The target is a tail assembly chaperone from Caulobacter.

Target sequence: MTKNMLDRDPSFYDEVAASDKPYQLAILNADGTEDGLVLDILGSQSEVVQMEVNRLVNDRRKRKAQAAAVAKGEPLDFTPVEDDISFGHRLTAVRVVGWNLKAPFSAEAAYRLVSRSARISEQVTAASNDLGNFTSASSES

Starting minibinder: SRPVRLSELSEENQESLERVAARAMSPEDRRRLQDSFDNGDPQTGRLLVEIYDGLLAAGVLIQREMIALRAVIQEIARLQ

Structure prediction before any mutation:
């Protein structure tokens, strides 16, 4: 049987580029109705997201190395769990690049929002990790 | 330091590790960790720290899972 040939350019599958285009996430209330808040979200494969994640990871690695030096280099020593919780909120927040609030958008304002609302934070993370929200093949139908 | 077997962990930590591994770890990381325990690798604790750091950086862990994995890592270190 002859192999089916697909008439597509390889760039059609560039999911990094697709993830760089903001997705408009309508935040839901606990009952599943729309709250009215809309966040502009980048996908987890986004080059912008990956760059910000790498910066946060490198900063954390540096803090761990400093803590290990004070503790005499114990191999399995950790920073406080609160630092990892805050780090997780920072990772979520870098995916948010805008909103429909009248208040001015900023990266720090996004961090405060996700750090104070697990409901919003979880929806941001789920939406950013769902590649279907960013691929043109899925969104065009 | 000596290898620590999975069965040496408290039942709570065994259950927590299994639950987090099933939900959050890739099949590859689950396999690596299982093999490390099964082969008696003295570096299993460091492997689990590596996996934890990766999961944390991927943003897939919730707070109770961070606590659970850290508790498992600490128990391995105490038993070594």
């Amino acid at each position: 049987m002859t192999k089916n040939m697909l008439d597509r350019d390889p760039s059609f599958y560039d999911e990094v580029a697709a993830s760089d285009k903001p997705y408009q996430l309508a935040i839901l209330n606990a009952d599943g109705t729309e709250d009215g808040l809309v966040l502009d979200i980048l996908g987890s494969q986004s080059e912008v997201v990956q760059m910000e994640v790498n910066r946060l990871v490198n900063d954390r690695r540096k803090r761990k190395a400093q803590a290990a030096a004070v503790a005499k280099g114990e191999p399995l020593d950790f920073t406080p769990v609160e630092d990892d919780i805050s780090f997780g909120h920072r990772l979520t927040a870098v995916r948010v690049v805008g909103w429909n609030l009248k208040a001015p958008f900023s990266a720090e304002a996004a961090y405060r929002l996700v750090s104070r609302s697990a409901r919003i934070s979880e929806q941001v993370t789920a939406a950013s990790n769902d590649l279907g929200n960013f691929t043109s093949a899925s969104s065009e139908s | 330091s000596r290898p620590v077997r999975l069965s040496e962990l408290s039942e709570e930590n065994q259950e927590s590790l299994e639950r987090v591994a099933a939900r959050a770890m890739s099949p590859e990381d689950r396999r690596r960790l299982q093999d490390s325990f099964d082969n008696g690798d003295p570096q299993t604790g460091r492997l689990l720290v590596e996996i934890y750091d990766g999961l944390l950086a991927a943003g897939v862990l919730i707070q109770r899972e961070m606590i659970a994995l850290r508790a498992v890592i600490q128990e391995i270190a105490r038993l070594q």

Nothing here was measured: the structures and the effects on binding are all computed predictions.

R70Y+I73W is predicted to bind more weakly than the starting design, which stays as the template. On binder helix 4, R70 forms a salt bridge with target D84 and a hydrogen bond to the T79 backbone. Tyrosine keeps only the packing on target F78 and V81, while W73 trades target L76 for D77. The lost polar contacts are a likely cost, though the tryptophan may contribute.

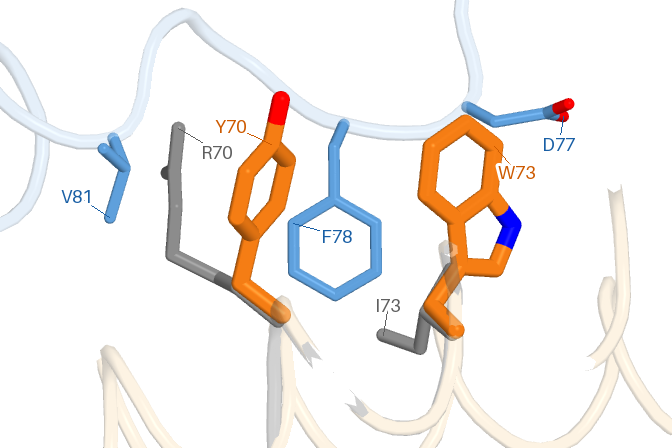
R70Y+I73W near target D77, F78 and V81, with the old binder laid onto the new pose, old side chains gray, new ones orange and target residues blue. Only one of the repeated predictions is pictured each time, with dashes for its possible hydrogen bonds; the text follows the consensus of the predictions, so the two can differ.

R70K is predicted to boost binding. Lysine preserves the links to target D84 and T79, gives up F78 and comes close to the like-charged target R60. A positive side chain seems to suit this spot, but the contacts don't explain lysine's advantage. K70 joins the template.

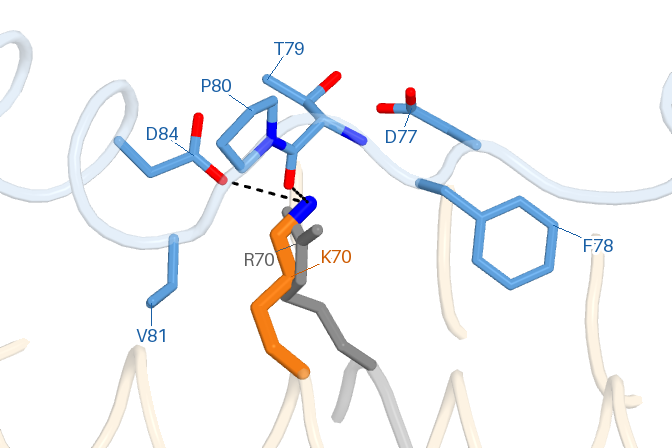
R70K among target D77, T79, V81 and D84.

With I73L+A77E, predicted binding is about unchanged, so the template stays. Further along helix 4, L73 only grazes target L76, while E77 rests against target P75 and L76 and hydrogen bonds to the L76 backbone. The loss and gain may cancel.

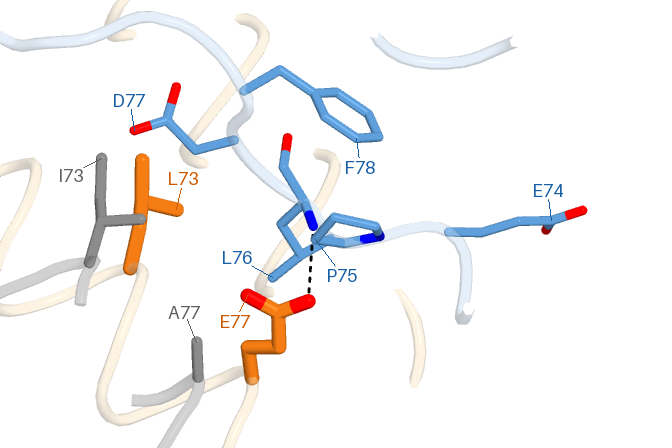
I73L+A77E beside the target stretch from E74 to F78.

The G59I+Q74W candidate is expected to be a far weaker binder and is dropped. In the template, binder loop residue G59 just brushes target L91 and T125, and binder Q74 has no consistent partner. The candidate cannot be placed reliably on the target, so there are no new contacts to read. Perhaps the loop needs glycine's small size or backbone freedom, but W74 could also be responsible.

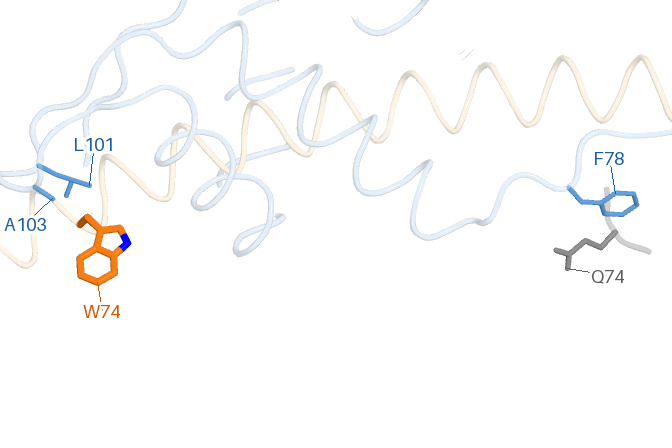
Q74W laid onto the earlier design's pose, with target F78, L101 and A103.

L56Y is predicted to diminish binding sharply. On binder helix 3, leucine lies against target R60, D84 and F87. Tyrosine keeps those neighbours and adds hydrogen bonds to the target backbone at D84 and G88, but binder M66 loses target I85. The larger ring may disturb the packing nearby, so added hydrogen bonds need not mean a better fit. The template keeps L56.

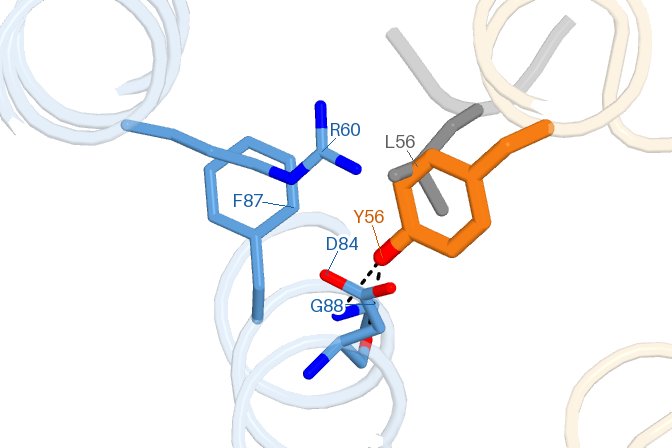
L56Y with target R60, D84, F87 and G88.

A weaker binder is also expected from A77M. Alanine sits against target L76, whereas methionine finds no lasting contact, and binder L56 loses target R60. Length alone is an unlikely explanation, since glutamate reached the target loop from here. The change is not kept.

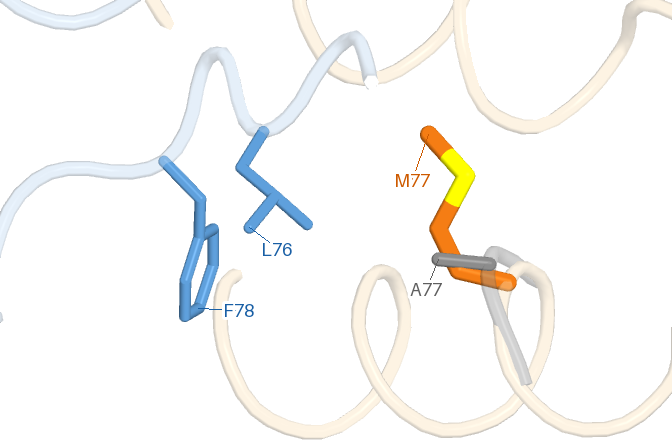
A77M near target L76 and F78.

D53E+A57E is predicted to bind more tightly and becomes the template. On helix 3, E53 retains aspartate's salt bridges to target R60 and K64. Where A57 hardly reached the target, E57 lies on target V57 and pairs with R61. Binder R64 also gains a salt bridge to target E122. Matching another positive charge on this basic target helix plausibly helps, although neither change is tested alone.

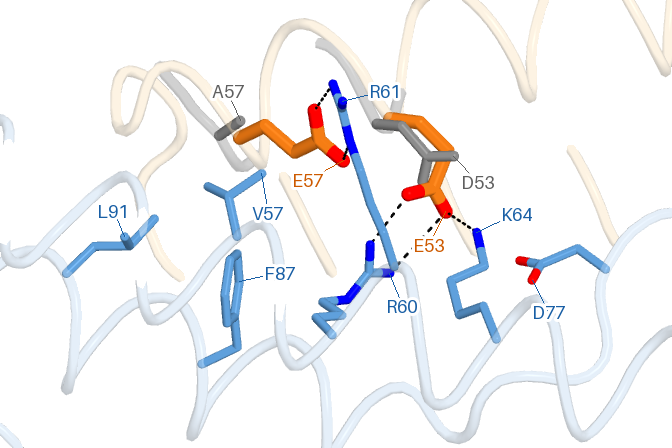
D53E+A57E with target V57, R60, R61 and K64.

For E57F+I62K, the prediction is much weaker binding. F57 contacts target V57, R60 and F87 but cannot form the salt bridge to R61. In the binder loop, K62 lies against target E122 as isoleucine did, while binder R64 loses its pairing with E122. The extra aromatic packing apparently cannot replace those charge pairs, and the template stands.

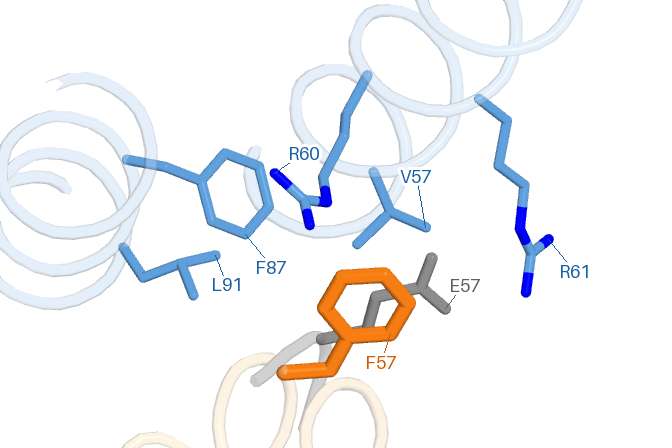
E57F with target V57, R60, R61 and F87.

E57K+G59K is predicted to diminish binding greatly and is set aside. K57 still touches target V57 but no longer pairs with R61. K59 reaches target G88 and L91, hydrogen bonding to the G88 backbone. Meanwhile binder I62 and R64 lose target E122, and binder I67 loses target I85. Both charge reversal and crowding at the loop could be involved.

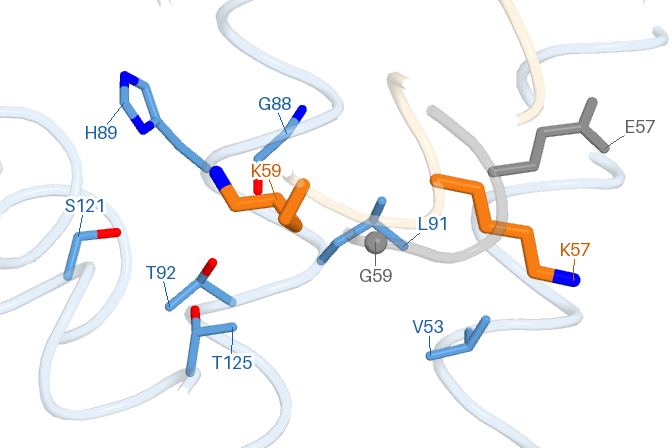
E57K+G59K with target G88, L91 and T125.

R46A+M66I is expected to make a stronger binder, and both changes enter the template. Binder position 46 only skims target L76 with either side chain. On helix 4, I66 keeps methionine's contact with target I85 and adds D84, although binder Y52 stops packing against D84. A snugger fit of the branched side chain is plausible, but its effect is not separated from that of R46A.

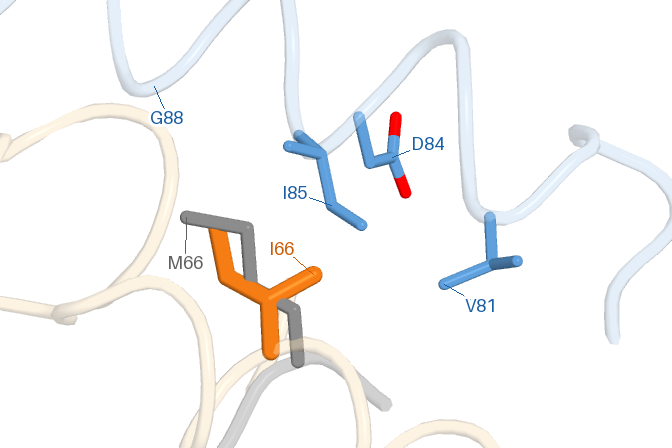
M66I with target V81, D84, I85 and G88.

I66V+I67W is predicted to bind more weakly. The shorter V66 holds target I85 but loses D84, while W67 adds target V81 to the I85 contact that isoleucine made. Valine may underfill its site, or tryptophan may be too bulky. Both isoleucines stay.

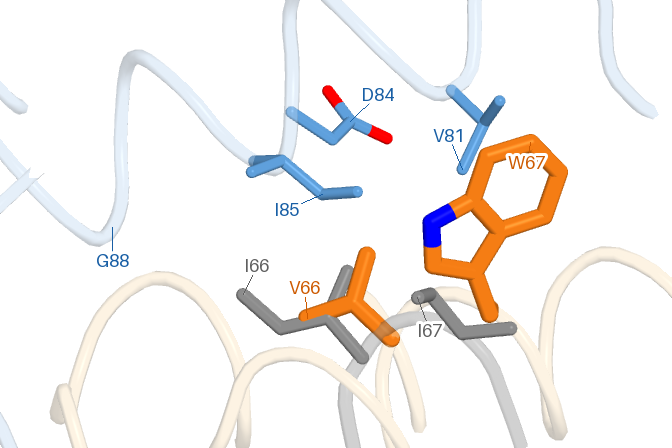
I66V+I67W with target V81, D84 and I85.

Diminished binding is predicted for V60T+I66Q, which is not carried forward. Binder V60 is marginally in contact with target T125 and N129, and T60 only with N129. Q66 makes just glancing contact where isoleucine was seated on target D84 and I85. That suggests position 66 wants a hydrophobic side chain, though T60 may share the blame.

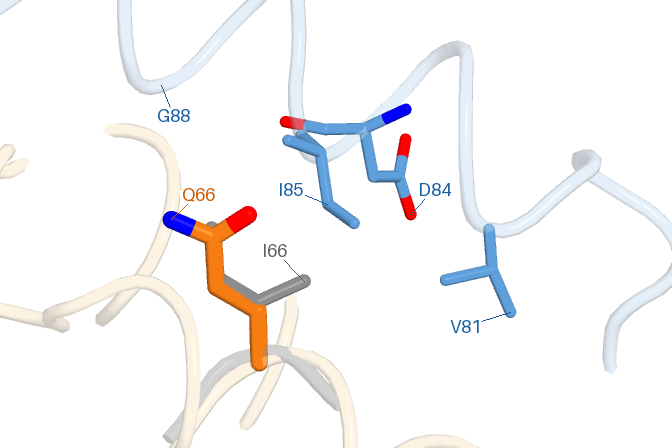
I66Q with target D84, I85 and G88.

The E53W+K70Y candidate is expected to be a much weaker binder. W53 leans on target K64 without the salt bridges to R60 and K64. In the current template, K70 pairs with target D77 as well as D84. Y70 forfeits both, while keeping the hydrogen bond to the target T79 backbone and touching P80 and V81. Aromatic packing again looks like a poor substitute for complementary charge, and the template is retained.

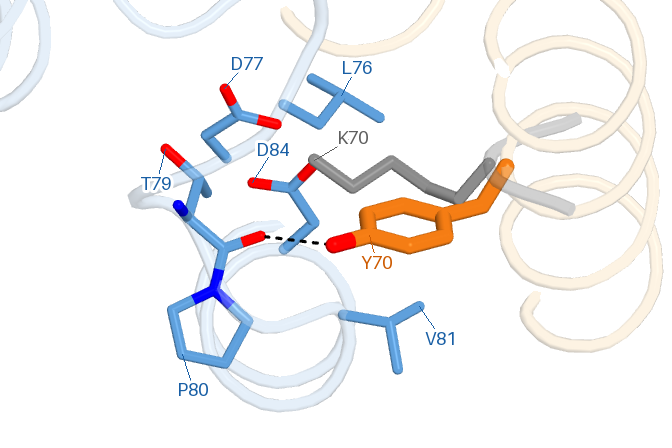
K70Y with target D77, T79, P80, V81 and D84.

E53F+G59A is predicted to bind far more weakly and is discarded. No trustworthy arrangement of the complex emerges, so any explanation is tentative. Phenylalanine removes the charge that paired with target R60 and K64, and alanine adds a methyl group where the binder loop passes target L91, R95, T125 and N129. Either could matter.

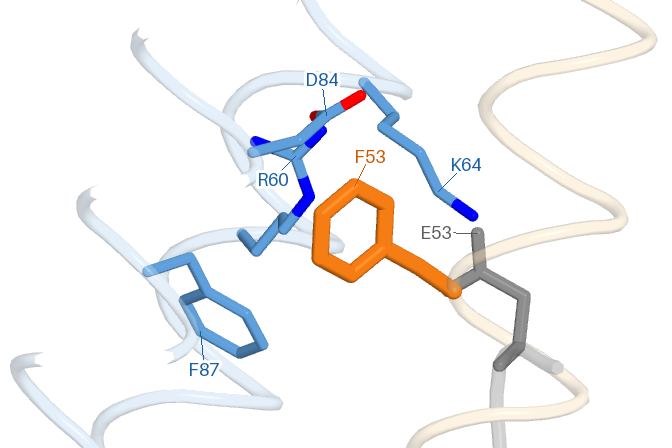
E53F with target R60, K64, D84 and F87.

R64K leaves predicted binding essentially level. Arginine on binder helix 4 forms a salt bridge with target E122, whereas lysine has no stable partner. That pairing therefore seems dispensable, and its loss probably does not explain the earlier large drops. The template keeps R64.

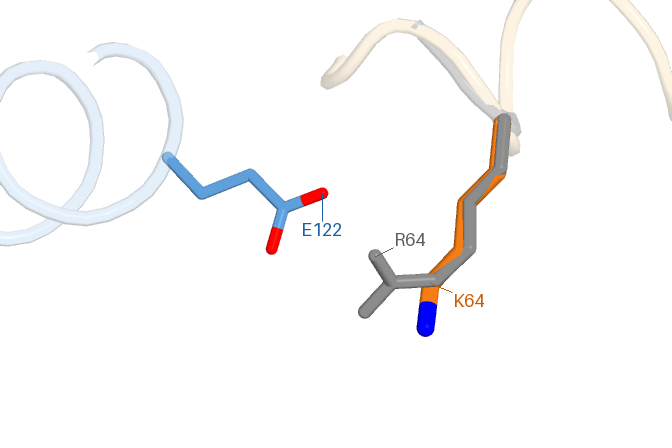
R64K beside target E122.

Little difference in binding is expected from V49K+I62R, and neither change is adopted. K49 gives up valine's contact with target L76, which binder A77 also loses. R62 rests on target E122 much as isoleucine did, without forming a salt bridge. These parts of the interface appear tolerant.

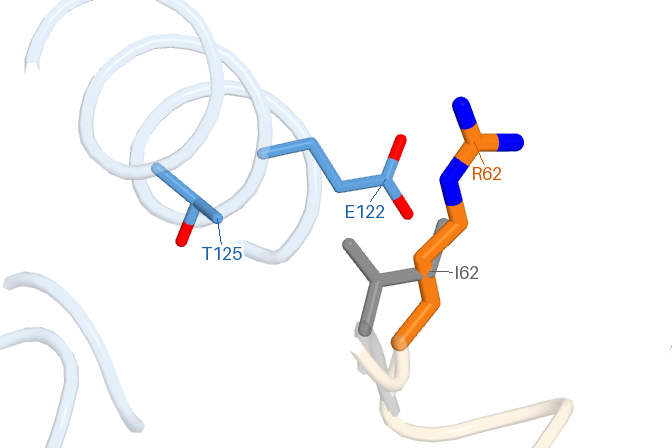
I62R with target E122 and T125.

E57K+Q63E is predicted to diminish binding, so the template is unchanged. Binder E63 keeps glutamine's packing on target I85 and its hydrogen bond to H89. K57 remains on target V57 but puts a positive charge beside R61, its former salt bridge partner. That repulsion is the likelier cause, though the changes are not separated.

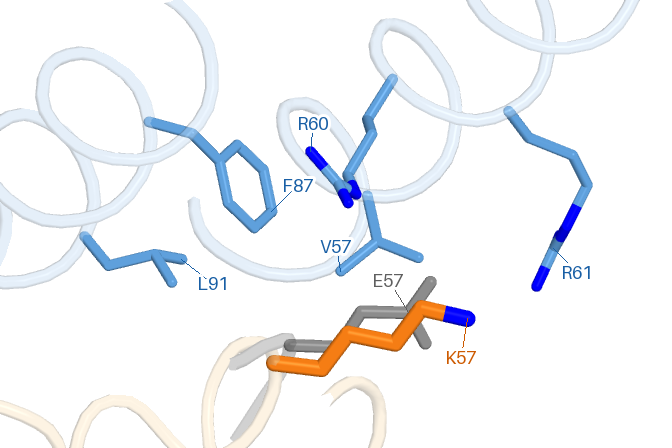
E57K with target V57, R60 and R61.

The best design overall carries R46A+D53E+A57E+M66I+R70K. It is predicted to bind far more tightly than the start, with a confidently modelled interface.

Final sequence: SRPVRLSELSEENQESLERVAARAMSPEDRRRLQDSFDNGDPQTGALLVEIYEGLLEAGVLIQREIIALKAVIQEIARLQ

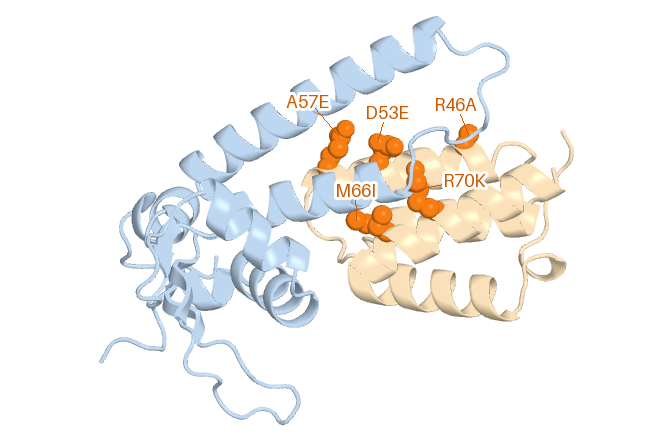
The whole final complex, with the target pale blue, the binder pale orange and the side chains that differ from the start as orange spheres.

The predictions favor a binder that matches this target's charges around compact hydrophobic packing. On binder helix 3, that means acidic side chains at 53 and 57, facing target R60, K64 and R61. On helix 4, it means lysine at 70, reaching target D77, D84 and the T79 backbone. Between them, binder L56 fits against target D84 and F87, and binder I66 and I67 cover target I85. Binder Y52 and Q63 supply hydrogen bonds to target D84 and H89, respectively. Binder positions 49, 62 and 64 seem more forgiving.

The predictions disfavor aromatic replacements at binder 53, 57 or 70, a positive charge at 57, a smaller or polar residue at 66, and replacing G59, although all of that evidence comes from paired changes. Tyrosine at 56 and methionine at 77 are each predicted to weaken binding on their own.